The target is a DUF1795 domain-containing protein from Frischella perrara, possibly one domain of the full protein. The binder is a nanobody, and both chains are numbered sequentially.

Target sequence: MNQQAQLYTYQFNEGQLILPEAYQDDSVQILKLPHKQANLIITRTILKAQQTEDSYFKQQIALLKKEMRHLIVGDRVMTTLGGEKAIEAKQVQIQFENKGVVLYQFLLTTVRPDSSHLLVLTYSQPRPLTEADNQCWQAIKDSFIPA

Starting nanobody: QVQLVESGGGSVQAGGSLRLSCAASGNISSVKSYGWFRQAPGKEREGVAALNRVRDITYYADSVKGRFTVSLDNAKNTVYLQMNSLKPEDTALYYCAASSRFYPYGSLDPEDFDYWGQGTQVTVSA

The target's site combines strands (including T43, T45, F96 and L107), a helical stretch from Y56 to E67, and loops carrying D26, V28, K48 and K99. All structures and binding outcomes here are computed, not measured.

## Candidate 1: R55L

What does R55L do in CDR2?

Prediction: It binds more weakly, and the starting design remains the current lead. Arginine rests against the target's I41 and T122 and hydrogen-bonds to T122. Leucine cannot make that bond, a possible cause, though the model finds no reliable placement for this candidate.

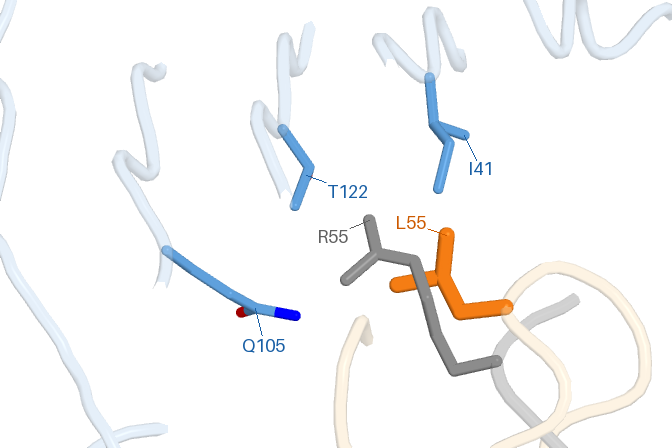
R55L near the target's I41, Q105 and T122, with the old side chain gray, the new one orange and target residues blue. The close-ups each come from a single predicted structure, whose polar contacts are dashed; only those that persist from model to model count as bonds in the text.

## Candidate 2: Y103A and D112K

How do Y103A and D112K fare together in CDR3?

Prediction: Binding is greatly reduced. In the current lead, Y103 hydrogen-bonds to the target's Q51 and lies against Y56 and Q60, while D112 forms a salt bridge with its K48. Losing the ring or reversing the charge could each hurt, but the candidate's binding position is uncertain.

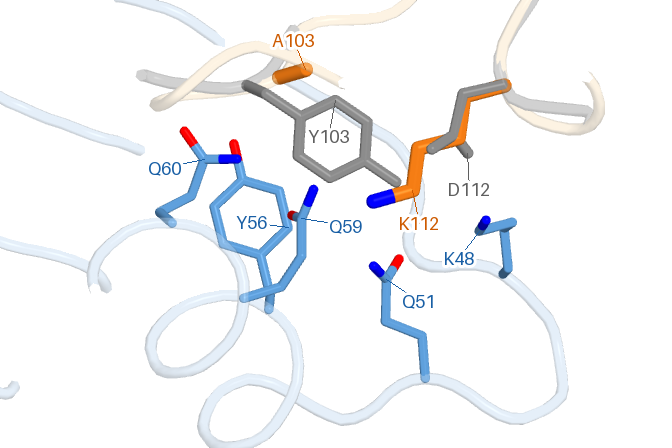
Y103A and D112K laid onto the earlier design's pose, near the target's K48, Q51, Y56 and Q60.

## Candidate 3: P104L

What about P104L, also in CDR3?

Prediction: The modelled interface improves, making this the current lead. Leucine keeps proline's contacts with the target's Y56, Q60 and L107 and adds backbone hydrogen bonds to Y56 and Q60. The backbone NH that proline lacks may help, even as neighboring Y103 loses some packing.

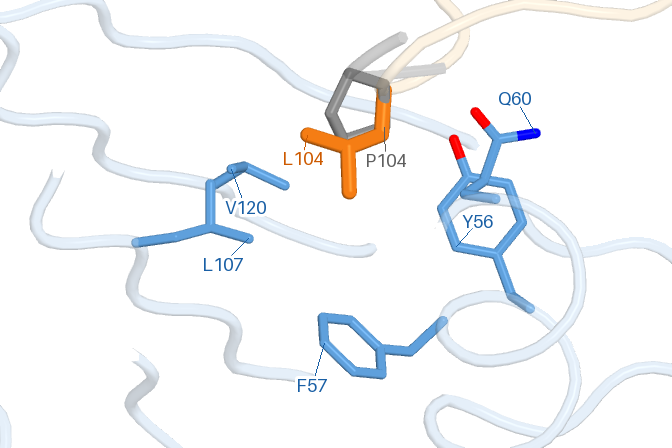
P104L among the target's Y56, F57, Q60, L107 and V120.

## Candidate 4: Y105F and D112L

What happens with the CDR3 pair Y105F and D112L?

Prediction: Binding is strongly impaired. Y105 nestles against the target's Q60, L64 and F96, and D112 pairs with its K48. The swaps remove a hydroxyl and a negative charge, but without a dependable model of the complex, neither can be singled out.

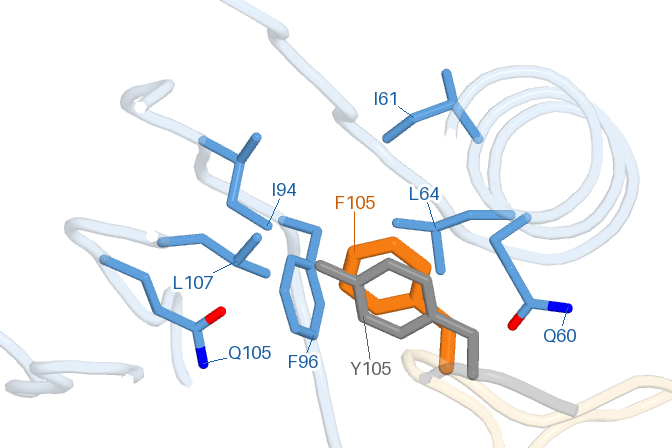
Y105F near the target's Q60, L64, F96 and Q105.

## Candidate 5: F102Q

How does F102Q change CDR3's fit?

Prediction: It binds more tightly and becomes the current lead. Phenylalanine touches the target's T43 and makes a backbone hydrogen bond to T45. Glutamine keeps both, adds packing against V28 and R44, and hydrogen-bonds to the backbone of D26, S27 and R44. Its amide seems well matched to this exposed backbone.

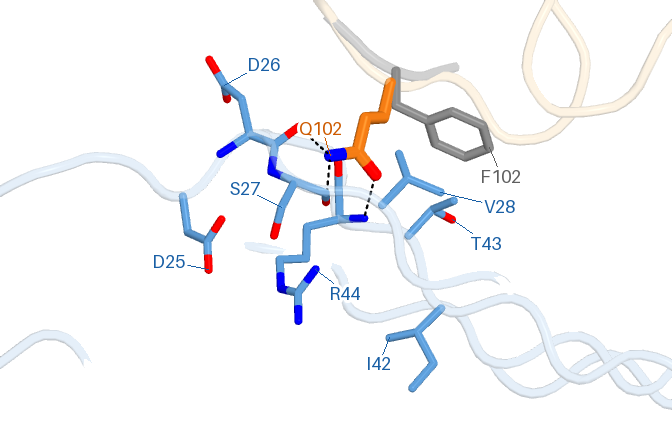
F102Q beside the target's D26, S27, V28, T43 and R44.

## Candidate 6: V54M

Where does V54M take CDR2?

Prediction: The modelled interface deteriorates sharply. Both residues lean on the target's V28, so direct contacts do not explain the drop. The binder's R101 now sits close to the target's K48, a potentially repulsive pairing.

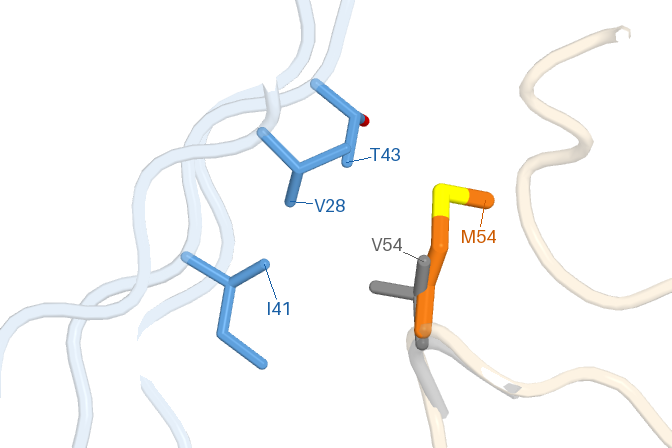
V54M near the target's V28, I41 and T43.

## Candidate 7: K32Y and Y103F

What comes of K32Y in CDR1 with Y103F in CDR3?

Prediction: The pair is favorable, and both swaps enter the current lead. Y32, like lysine, hydrogen-bonds to the backbone of the target's D26 and touches V28. Position 103 only grazes the target with either ring. The binder's L104 gains contact with the target's V120, but neither swap can claim the credit alone.

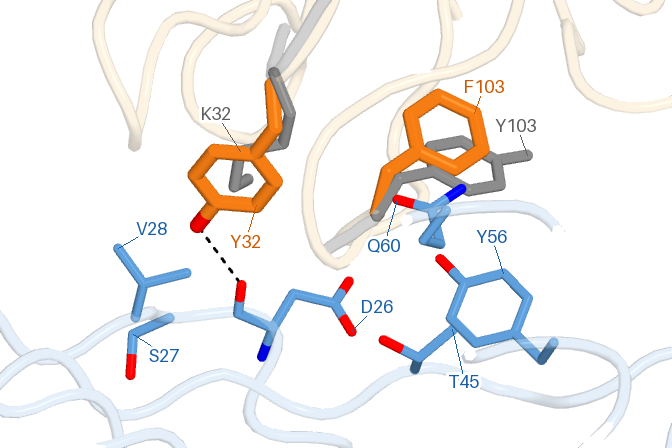
K32Y and Y103F with the target's D26, V28, T45, Y56 and Q60.

## Candidate 8: D112P

What is the effect of D112P in CDR3?

Prediction: It binds much more weakly. Proline makes no lasting target contact, and the target's K48 loses salt bridges to both D112 and the binder's D109. A new one from the binder's E111 apparently cannot compensate, and proline may also distort the loop.

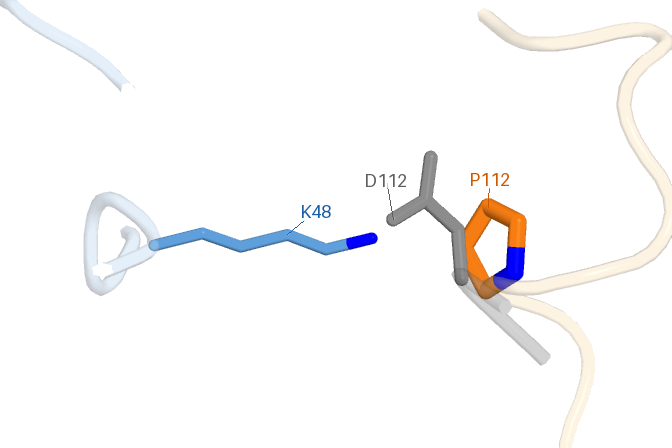
D112P near the target's K48.

## Candidate 9: T58I

Does T58I matter in CDR2?

Prediction: Binding is essentially unchanged, so the current lead stays. Threonine skims the target's E67 and M68, and isoleucine only M68. Gains and losses elsewhere may cancel.

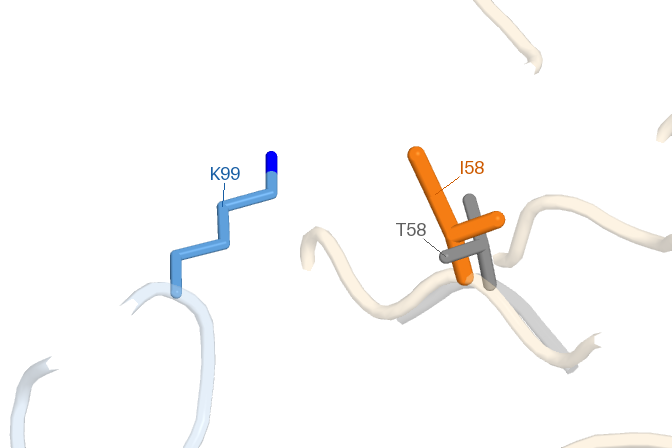
T58I with the target's K99.

## Candidate 10: D56E and S107F

How do D56E in CDR2 and S107F in CDR3 combine?

Prediction: They are strongly unfavorable. Glutamate keeps the backbone hydrogen bond to the target's N98 but loses aspartate's packing and salt bridge with K99, perhaps because it is longer. F107, like serine, only brushes the target's helix. Either swap could contribute.

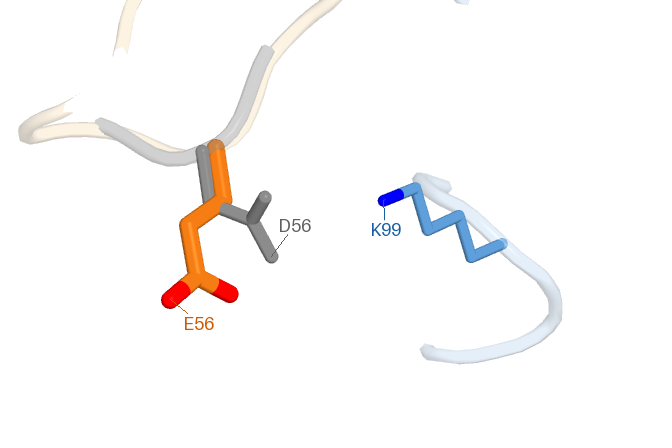
D56E near the target's K99.

## Candidate 11: Y105N

What follows from Y105N in CDR3?

Prediction: Binding is reduced. Asparagine still hydrogen-bonds to the target's Q60 and touches L64, but gives up tyrosine's packing against Q60 and F96 and its hydrogen bond to the target's Q105. It is probably too short for this partly hydrophobic pocket.

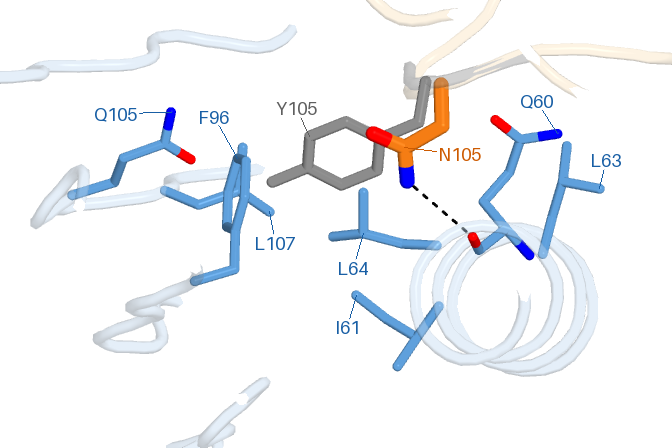
Y105N among the target's Q60, L64, F96 and Q105.

## Candidate 12: S30E

How does CDR1 respond to S30E?

Prediction: Binding stays about level, and the swap is not kept. Serine scarcely reaches the target's D26 and glutamate has no consistent contact, suggesting a peripheral position.

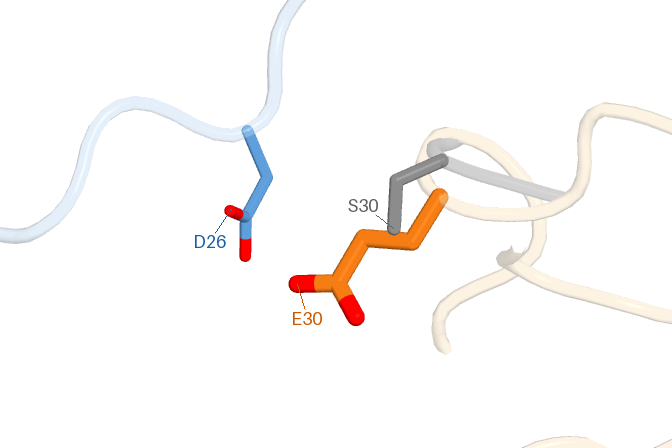
S30E near the target's D26.

## Candidate 13: D56E and Y59W

And D56E with Y59W, both in CDR2?

Prediction: The pair impairs binding. Tryptophan covers the target's L63 and E67, as tyrosine does, while E56 again loses the salt bridge to its K99. That recurring loss casts suspicion on D56E, although it is never tested alone.

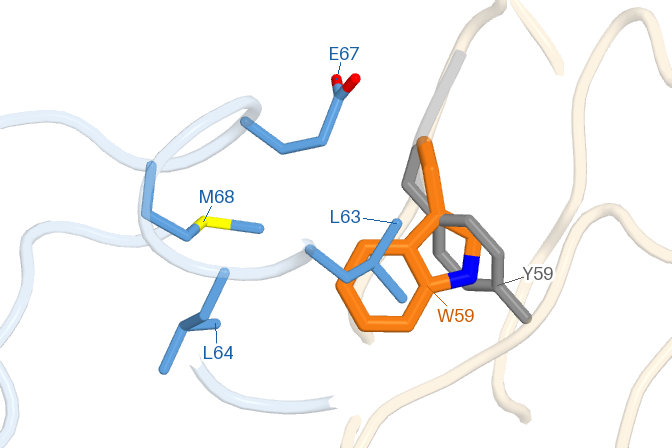
Y59W against the target's L63, L64, E67 and M68.

## Candidate 14: L104P

What does L104P, restoring CDR3's original proline, do now?

Prediction: Binding is far weaker. Proline still touches the target's Y56 and Q60 but loses leucine's backbone bond to Y56 and its reach to L107 and V120. Together with candidate 3, this suggests that both leucine's backbone and its hydrophobic side chain are useful.

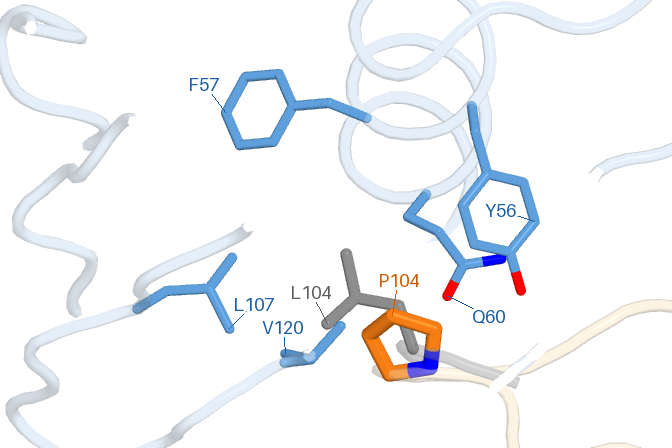
L104P among the target's Y56, Q60, L107 and V120.

## Candidate 15: D112S

How does D112S play out in CDR3?

Prediction: The modelled interface deteriorates. Serine makes only glancing contact with the target's K48, where aspartate forms a salt bridge. Every candidate lacking D112 fares worse, which points to a need for its negative charge.

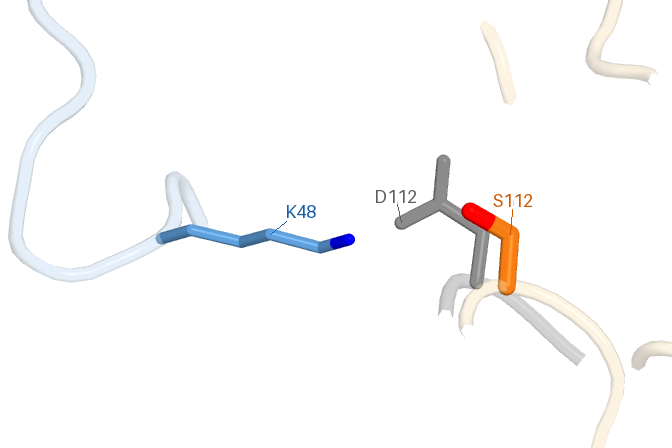
D112S near the target's K48.

## Candidate 16: Q102Y

What does Q102Y bring to CDR3?

Prediction: It greatly impairs binding. Tyrosine keeps the contacts with the target's V28, T43 and T45 but loses glutamine's hydrogen bonds to the backbone of D26, S27 and R44. Like phenylalanine, it seems a poor substitute for the amide.

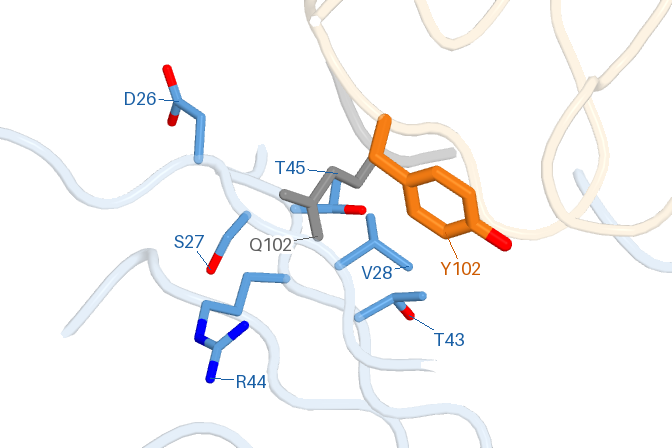
Q102Y beside the target's D26, S27, V28, T43, R44 and T45.

## What this target wants

The best design is candidate 7, carrying K32Y, F102Q, Y103F and P104L. It is predicted to bind far more tightly than the start, and its interface is modelled with confidence.

Final nanobody: QVQLVESGGGSVQAGGSLRLSCAASGNISSVYSYGWFRQAPGKEREGVAALNRVRDITYYADSVKGRFTVSLDNAKNTVYLQMNSLKPEDTALYYCAASSRQFLYGSLDPEDFDYWGQGTQVTVSA

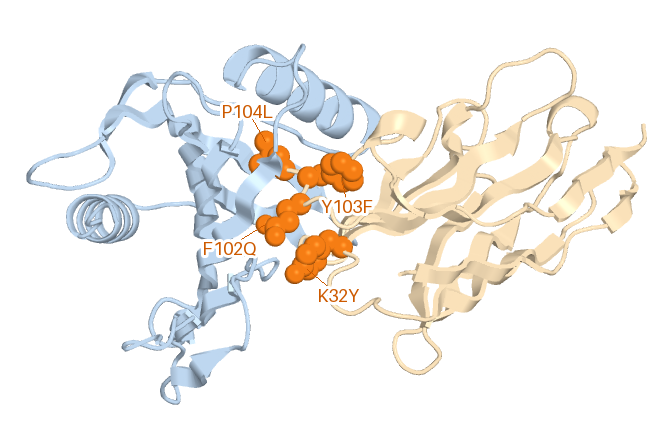
The final complex, with the target pale blue, the binder pale orange and side chains that differ from the start as orange spheres.

The predictions favor an interface centered on CDR3: glutamine at 102 to hydrogen-bond with exposed target backbone, leucine at 104 to pack against the target's Y56, L107 and V120, tyrosine at 105 to reach its F96 and Q105, and aspartate at 112 to pair with its K48.

In CDR2, they favor compact V54, hydrogen-bonding R55 and, less certainly, D56 opposite the target's K99. The binder's Y32 and F103 are supported only as a pair, while positions 30 and 58 tolerate the swaps tried. The predictions argue against aromatic rings at 102, proline at 104, a small polar side chain at 105, methionine at 54, leucine at 55 and losing the negative charge at 112.